User: The target is a PPOX class F420-dependent oxidoreductase from Actinomycetes: MNLDADLRRILDGTPIAHLATVLSDGAPHSVPVWIGTEGEHVVILTGPGSQKARNIRRDPRVAISLTPPDNPFMPVIIRGTVVEWVDGDAGWAIVDRIATKYIGGPYSRTDLRVVALIEPDQQSVG

The starting antibody Fv, with heavy (HC) and light (LC) chains each numbered sequentially, is: VH: EVQLVESGGGLVQPGRSLRLSCAASGFTLRKYDMHWVRQAPGKGLEWVSGILAGLTSTDYADSVKGRFTISRDNAKNSLYLQMNSLRAEDTALYYCAKESGYGGPGWLAIDYWGQGTLVTVSS VL: DIQMTQSPSSLSASVGDRVTITCRASQSISSDLNWFQHKPGKAPKLLIYGASNLQSGVPSRFSGSGSGTDFTLTISSLQPEDFATYYCQQDYQSFDHTFGQGTKLEIK

Co-folded model of the target and the binder:
Amino acid sequence: MNLDADLRRILDGTPIAHLATVLSDGAPHSVPVWIGTEGEHVVILTGPGSQKARNIRRDPRVAISLTPPDNPFMPVIIRGTVVEWVDGDAGWAIVDRIATKYIGGPYSRTDLRVVALIEPDQQSVG
Amino acid sequence: EVQLVESGGGLVQPGRSLRLSCAASGFTLRKYDMHWVRQAPGKGLEWVSGILAGLTSTDYADSVKGRFTISRDNAKNSLYLQMNSLRAEDTALYYCAKESGYGGPGWLAIDYWGQGTLVTVSS
Amino acid sequence: DIQMTQSPSSLSASVGDRVTITCRASQSISSDLNWFQHKPGKAPKLLIYGASNLQSGVPSRFSGSGSGTDFTLTISSLQPEDFATYYCQQDYQSFDHTFGQGTKLEIK
Repeated sequence: MNLDADLRRILDGTPIAHLATVLSDGAPHSVPVWIGTEGEHVVILTGPGSQKARNIRRDPRVAISLTPPDNPFMPVIIRGTVVEWVDGDAGWAIVDRIATKYIGGPYSRTDLRVVALIEPDQQSVG
Repeated sequence: EVQLVESGGGLVQPGRSLRLSCAASGFTLRKYDMHWVRQAPGKGLEWVSGILAGLTSTDYADSVKGRFTISRDNAKNSLYLQMNSLRAEDTALYYCAKESGYGGPGWLAIDYWGQGTLVTVSS
Repeated sequence: DIQMTQSPSSLSASVGDRVTITCRASQSISSDLNWFQHKPGKAPKLLIYGASNLQSGVPSRFSGSGSGTDFTLTISSLQPEDFATYYCQQDYQSFDHTFGQGTKLEIK
């Protein structure tokens, strides 16, 4: 599914997104994440050992909700599937691009980061 | 037909190094999370280190962090544990362990173990 | 760091007995709890994964239950081959897979 132009513009800004994943017992798990785009994929970055990463590796279905910083009454909703993980130099290039829009510079190498590529199957703005 | 064969154990003096190997057959090792787990004499099982399927991501138990390095050679279908600055408390039977790998909804769990390789650290 | 407390540490039982071993996590681990059987000179063997799922090839007299922090392994009718040490293990995250201290099951 291709990203709508309005969704891409919002994701390329600096929203705080809330990522929902599924725990082993089927319960929801929700955490705030930075978000962006890579081609027609929605991307998030995460520690590879995190709970959200383990949840996704068990069940790749995800949901994302956010409101843009300039319009807290405009819900943005995405459902999709993680289809690829990107690590190493290629992964860090994406991580640094996302970090630059949020904090003005590259991400600290203190902790490992990997990128999840999400193929959307539903998207809604507004 | 899944097999894990550990090797490289032996008797070493404290402060020395040892490299453990785990040869995998019947599956493609890089497609699964892989772990080292050890059992000291008269003690229970202790997780030592892991490496994630298809990623370079690794982590270690606090007791070995900074001294041990897990690695994978995809061409040889083998897992390694480089153990530096060995201490008496590192004396154990070291197991190579494979997690199950499911791409959709399902469970991840260690489903195969090797027979282990014994490391003895003593003066 | 998630600690696993297993109880009892040892127990004696007779063939045909029903045996229950418990495992408690220091925080909720959802259903990410596995049970292993370990006999001297052998590799550990997965019995139960995800708290309650029987691994292929494991006899149906083994069962597991629980979610959150409290988990139970039950052997409904002990057989001679069941005398071993049993470990619970949490795998809630991809790393730091802590084990309980073990329960040694001995013949009475």

Advisor: The structures and binding effects here are model predictions, so experiments might show something different.

User: What happens on changing LC serine 31 to alanine and LC serine 94 to asparagine?

Advisor: The calculation favors this design. In CDR-L3, Ser94 hydrogen-bonds to target Arg57, whereas Asn94 lies against target Arg54 and hydrogen-bonds to it and to the Pro48 backbone. An amide can both donate and accept hydrogen bonds, which may suit this spot. In CDR-L1, Ala31 preserves the backbone hydrogen bond to target Ser24, which needs no hydroxyl. Both replacements carry forward.

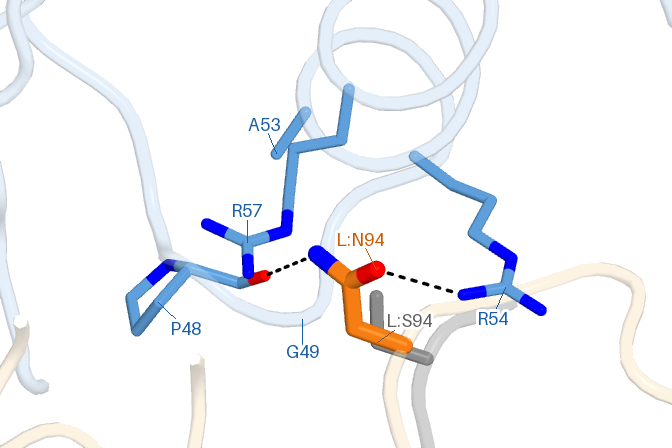
LC serine 94 to asparagine near target Pro48, Arg54 and Arg57, with the old side chain gray, the new one orange and target residues blue. In every panel, a dashed line is a polar contact in that particular model; a bond that most other predictions lack is treated as absent in the text.

User: What about LC serine 30 to histidine and LC tyrosine 92 to leucine?

Advisor: This pair is favored over the best design so far, and both are kept. Ser30 hydrogen-bonds to target Ser24 and Asp25; histidine retains a bond to Asp25 and rests against it and Leu23. That added surface may outweigh the lost bonds, including one from LC Ser67 to target Asp25. Leu92 meets target Gln51 as tyrosine does, backbone hydrogen bond included, so the aromatic ring seems dispensable.

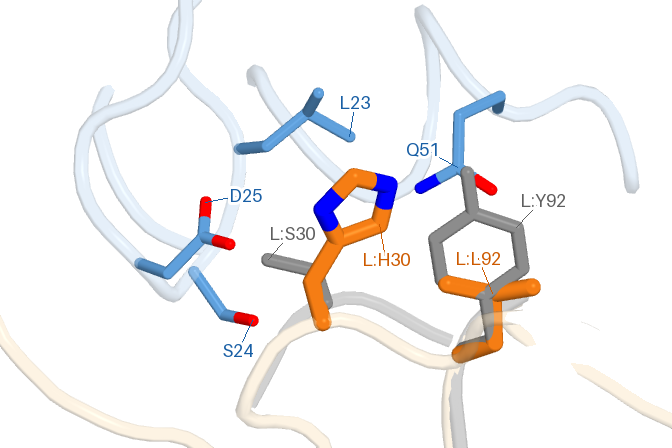
LC serine 30 to histidine and tyrosine 92 to leucine, with target Leu23, Ser24, Asp25 and Gln51.

User: And HC alanine 53 to glycine, HC leucine 108 to glutamate and LC phenylalanine 95 to leucine?

Advisor: They are strongly disfavored. In CDR-H3, Glu108 trades leucine's packing against target Arg54, Arg57 and Arg58 for salt bridges to Arg54 and Arg57. Gly53 gains a backbone hydrogen bond to target Gly49, which Leu95 no longer covers. The binder shifts, breaking the HC Asp33 salt bridge to target Arg57 and an HC Thr56 hydrogen bond to target Asp87. The new bonds apparently fail to repay these losses.

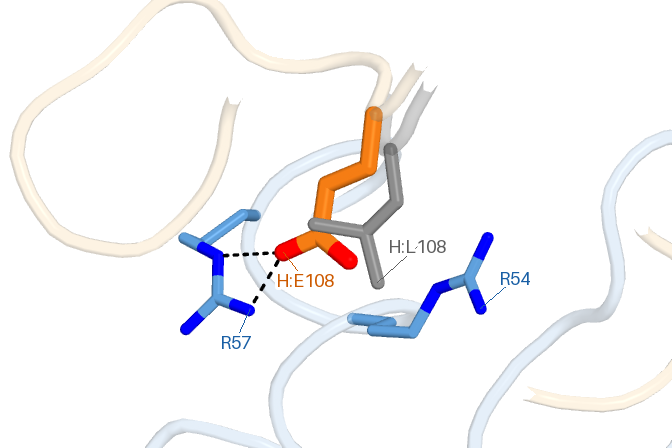
HC leucine 108 to glutamate beside target Arg54 and Arg57, with the old binder overlaid on the new pose.

User: Suppose we change HC threonine 56 to serine, HC glycine 106 to threonine and LC asparagine 94 to serine.

Advisor: The calculation strongly disfavors that combination. In CDR-H2, Ser56 loses threonine's hydrogen bonds to target Asp87, despite keeping a hydroxyl. Thr106 gives up glycine's backbone bond to target Arg58, and Ser94 lacks asparagine's bonds to target Pro48 and Arg54. The binder also moves, so the blame cannot be pinned on one replacement.

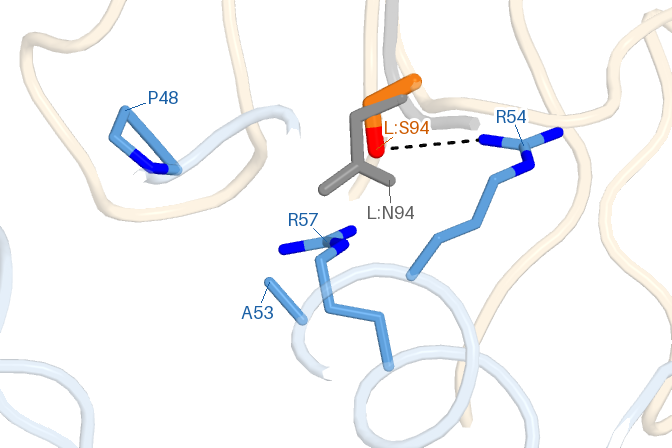
LC asparagine 94 to serine, with target Pro48, Arg54 and Arg57.

User: How do HC leucine 52 to valine, LC isoleucine 29 to threonine and LC alanine 31 to aspartate fare?

Advisor: They are heavily disfavored, and the model cannot place the binder reliably. In the best design so far, Leu52 rests on target Pro48, Ile29 grazes target Ser24, and Ala31 sits against target Ser24 and Asp25. Aspartate might repel Asp25 and valine might fall short of Pro48, but both explanations are conjecture.

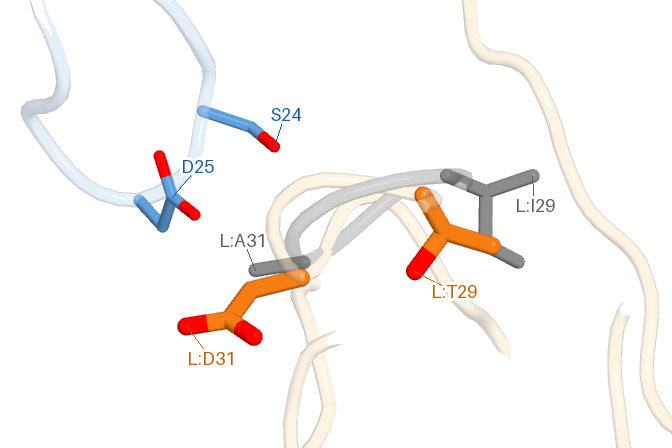
LC alanine 31 to aspartate and isoleucine 29 to threonine near target Ser24 and Asp25, with the variant overlaid on the earlier pose.

User: What of HC aspartate 33 to leucine with LC asparagine 94 to serine?

Advisor: This design is disfavored by a wide margin. In CDR-H1, Asp33 forms a salt bridge with target Arg57, which uncharged leucine cannot reproduce. Ser94 again lacks asparagine's hydrogen bonds, only brushing target Gly49 and Arg54. Removing polar partners from neighboring arginines is a plausible cause.

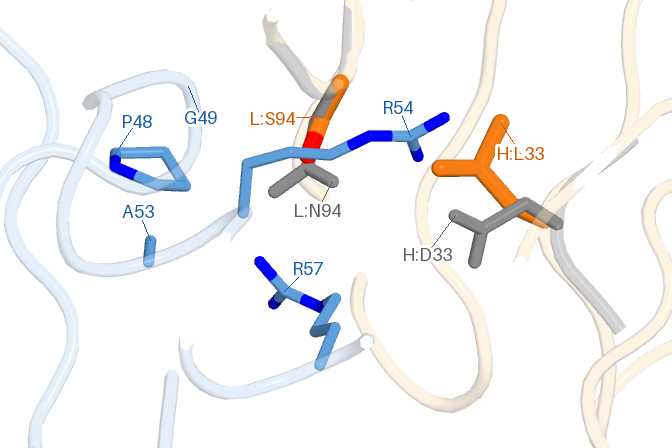
LC asparagine 94 to serine and HC aspartate 33 to leucine, near target Pro48, Arg54 and Arg57.

User: And HC leucine 52 to alanine with HC proline 105 to serine?

Advisor: The calculation disfavors them sharply. Alanine loses leucine's hold on target Pro48, and the binder shifts, separating HC Asp33 from target Arg57 and HC Leu55 from target Trp85. Position 105 has no lasting target contact either way, though removing proline could loosen CDR-H3.

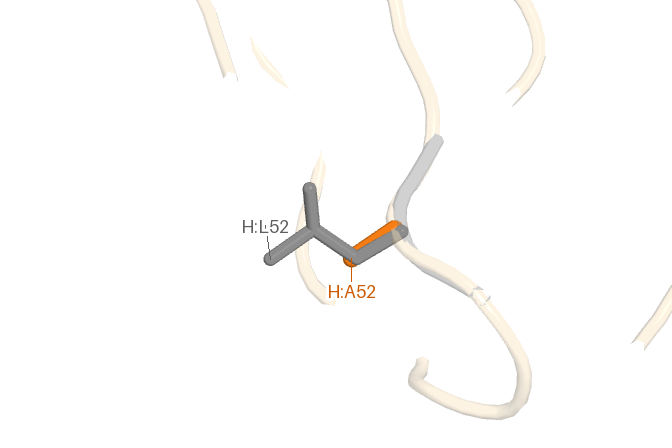
HC leucine 52 to alanine, with the old binder overlaid on the new pose and no target residue near enough to draw.

User: What follows from HC leucine 55 to valine, threonine 56 to isoleucine and threonine 58 to isoleucine?

Advisor: These CDR-H2 replacements are strongly disfavored. Leu55 lies against target Trp85 and Asp87, but in the shifted complex Val55 meets Pro48 instead. Ile56 has no hydroxyl and loses the bonds to target Asp87, while Ile58 loses a faint contact with target Leu112. This loop probably helps orient the whole binder, since LC packing against target Gly49 and Gln51 suffers too.

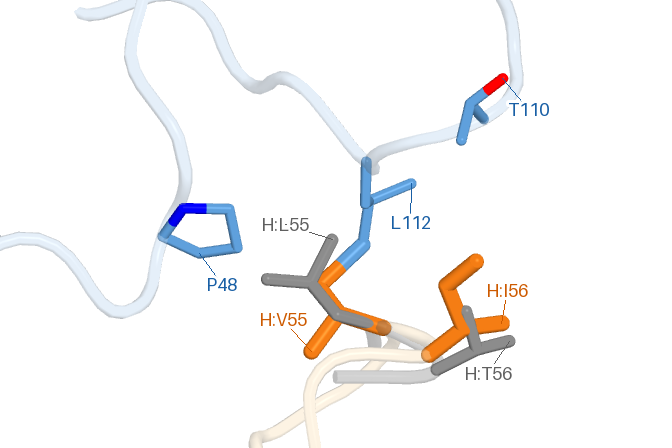
HC leucine 55 to valine and threonine 56 to isoleucine near target Pro48, Thr110 and Leu112, with the old binder overlaid on the new pose.

User: How about HC tyrosine 102 to lysine, tryptophan 107 to phenylalanine and leucine 108 to phenylalanine?

Advisor: This CDR-H3 set is favored and becomes the best design so far. Phe108 covers the same target Arg54, Arg57 and Arg58 as leucine, and an aromatic face may suit their flat, charged groups better. Phe107 maintains tryptophan's contact with target Ser24, while position 102 moves from target Arg57 to Arg58. LC Asn94 gains a hydrogen bond to target Arg57, although LC Asp32 loses its backbone bond to target Ser24. The credit belongs to the set as a whole.

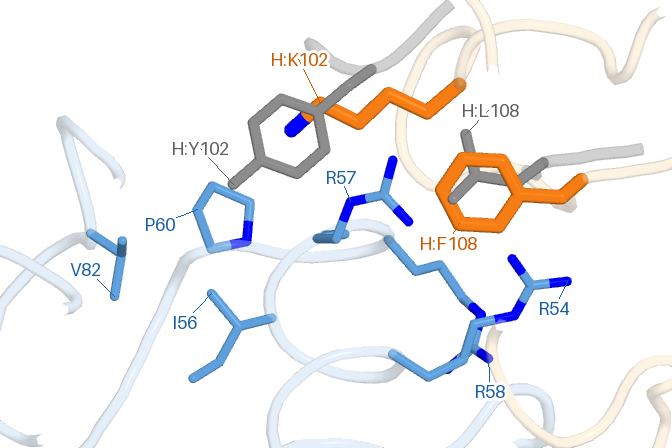
HC leucine 108 to phenylalanine and tyrosine 102 to lysine, with target Arg54, Arg57, Arg58 and Pro60.

User: What about HC leucine 52 to arginine, phenylalanine 107 to tyrosine and phenylalanine 108 to tryptophan?

Advisor: The design is strongly disfavored, with no dependable binding arrangement predicted. Each replacement enlarges a side chain already touching the target, at Pro48, Ser24 and the arginine cluster respectively. Crowding is possible, as is repulsion between HC Arg52 and those arginines, but there are no trustworthy new contacts to check.

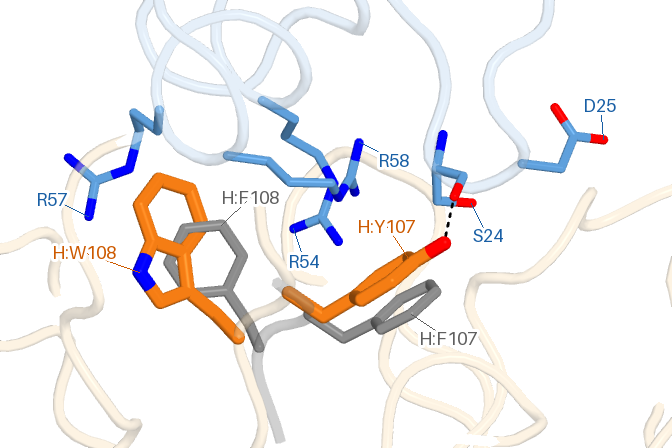
HC phenylalanine 108 to tryptophan and phenylalanine 107 to tyrosine, with target Ser24, Asp25, Arg54, Arg57 and Arg58.

User: And HC glycine 104 to arginine, HC phenylalanine 108 to alanine and LC glutamine 93 to asparagine?

Advisor: These are disfavored by the calculation. Ala108 only skims target Arg54, giving up the ring's broad coverage of the arginines. The shorter Asn93 loses glutamine's hydrogen bond and packing with target Gln51. Position 104 stays clear of the target, so lost reach at the other positions is the likelier explanation.

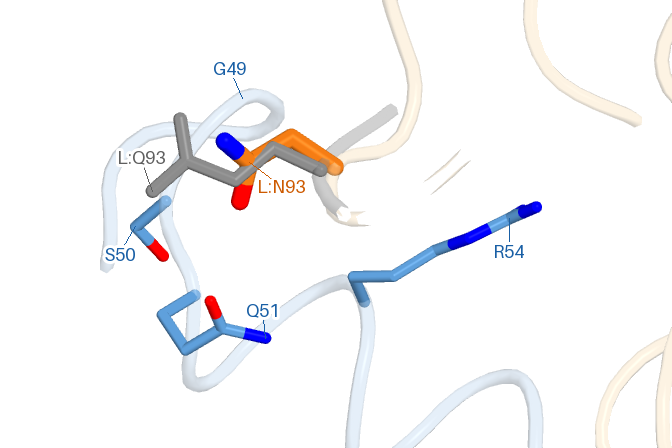
LC glutamine 93 to asparagine, with target Gly49, Ser50, Gln51 and Arg54.

User: What happens with HC aspartate 33 to asparagine, leucine 52 to isoleucine and leucine 55 to serine?

Advisor: The calculation heavily disfavors them. Asn33 resembles aspartate in shape but lacks its charge, and the salt bridge to target Arg57 disappears. Ile52 meets target Gly49 instead of Pro48, and Ser55 meets target Asp111 instead of Asp87. HC Thr56 also loses its bonds to target Asp87, suggesting that CDR-H2 has slipped from its seat.

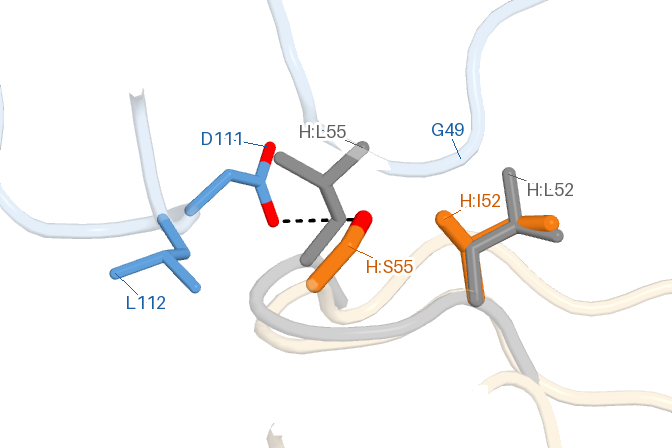
HC leucine 55 to serine and leucine 52 to isoleucine near target Gly49, Asp111 and Leu112, with the old binder overlaid on the new pose.

User: What of HC aspartate 33 to serine and LC histidine 30 to glycine?

Advisor: This pair is strongly disfavored. Ser33 offers target Arg57 a hydrogen bond in place of a salt bridge, though HC Glu99 now pairs with that arginine. Gly30 has no side chain to cover target Leu23 or bond to Asp25. HC Phe108 also loses contact with target Arg54, so the cost may be spread across both chains.

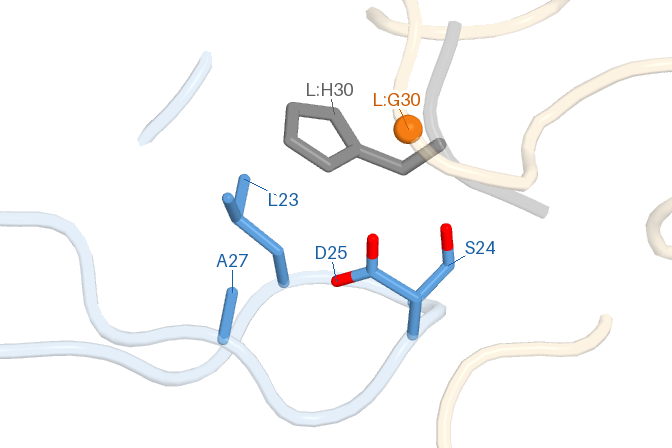
LC histidine 30 to glycine, with target Leu23, Ser24, Asp25 and Ala27.

User: And HC threonine 58 to proline with LC asparagine 94 to aspartate?

Advisor: They are disfavored by a large margin. Asp94 forms salt bridges with target Arg54 and Arg57, but loses asparagine's bond to the Pro48 backbone, probably because its side chain cannot donate one. LC Gln93 also loses its hydrogen bond to target Gln51. Pro58 grazes target Leu112 as threonine does, yet might strain CDR-H2. The contacts alone do not explain so large a drop.

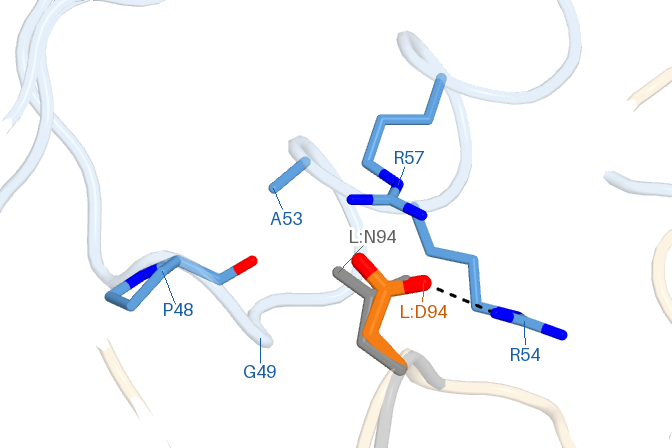
LC asparagine 94 to aspartate, with target Pro48, Gly49, Arg54 and Arg57.

User: Which design is best overall, and what does this target want?

Advisor: The best carries LC His30, Ala31, Leu92 and Asn94 with HC Lys102, Phe107 and Phe108. It is strongly favored over the start, and its interface is predicted with confidence: VH: EVQLVESGGGLVQPGRSLRLSCAASGFTLRKYDMHWVRQAPGKGLEWVSGILAGLTSTDYADSVKGRFTISRDNAKNSLYLQMNSLRAEDTALYYCAKESGKGGPGFFAIDYWGQGTLVTVSS VL: DIQMTQSPSSLSASVGDRVTITCRASQSIHADLNWFQHKPGKAPKLLIYGASNLQSGVPSRFSGSGSGTDFTLTISSLQPEDFATYYCQQDLQNFDHTFGQGTKLEIK

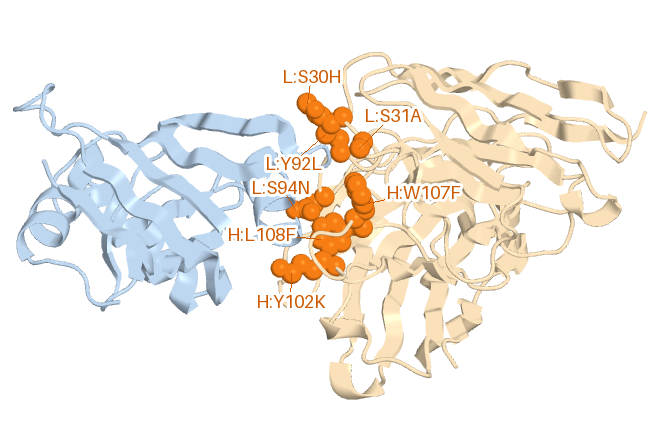
The final complex, with the target pale blue, the binder pale orange and side chains that differ from the start as orange spheres.

The predictions favor mixed chemistry around the target's helical Arg54, Arg57 and Arg58: acids at HC Asp33, HC Glu99, LC Asp32 and LC Asp91, an aromatic face at HC Phe108, and a neutral amide at LC Asn94 that also reaches the target Pro48 backbone.

Around that center, they favor nonpolar HC Leu52 against target Pro48, and HC Leu55 with hydrogen-bonding Thr56 at target Asp87. Target Gln51 is met by LC Leu92 and the long amide of LC Gln93. The target's Leu23 to Asp25 stretch suits a polar ring at LC His30, a small side chain at LC Ala31 and an aromatic one at HC Phe107.

The calculation disfavors designs that remove the HC Asp33 charge, disturb the CDR-H2 contacts, shrink LC His30 or HC Phe108, or add acids at HC 108 or LC 94, even when new salt bridges form. Because every replacement is tested alongside others, these preferences at single positions remain inferences.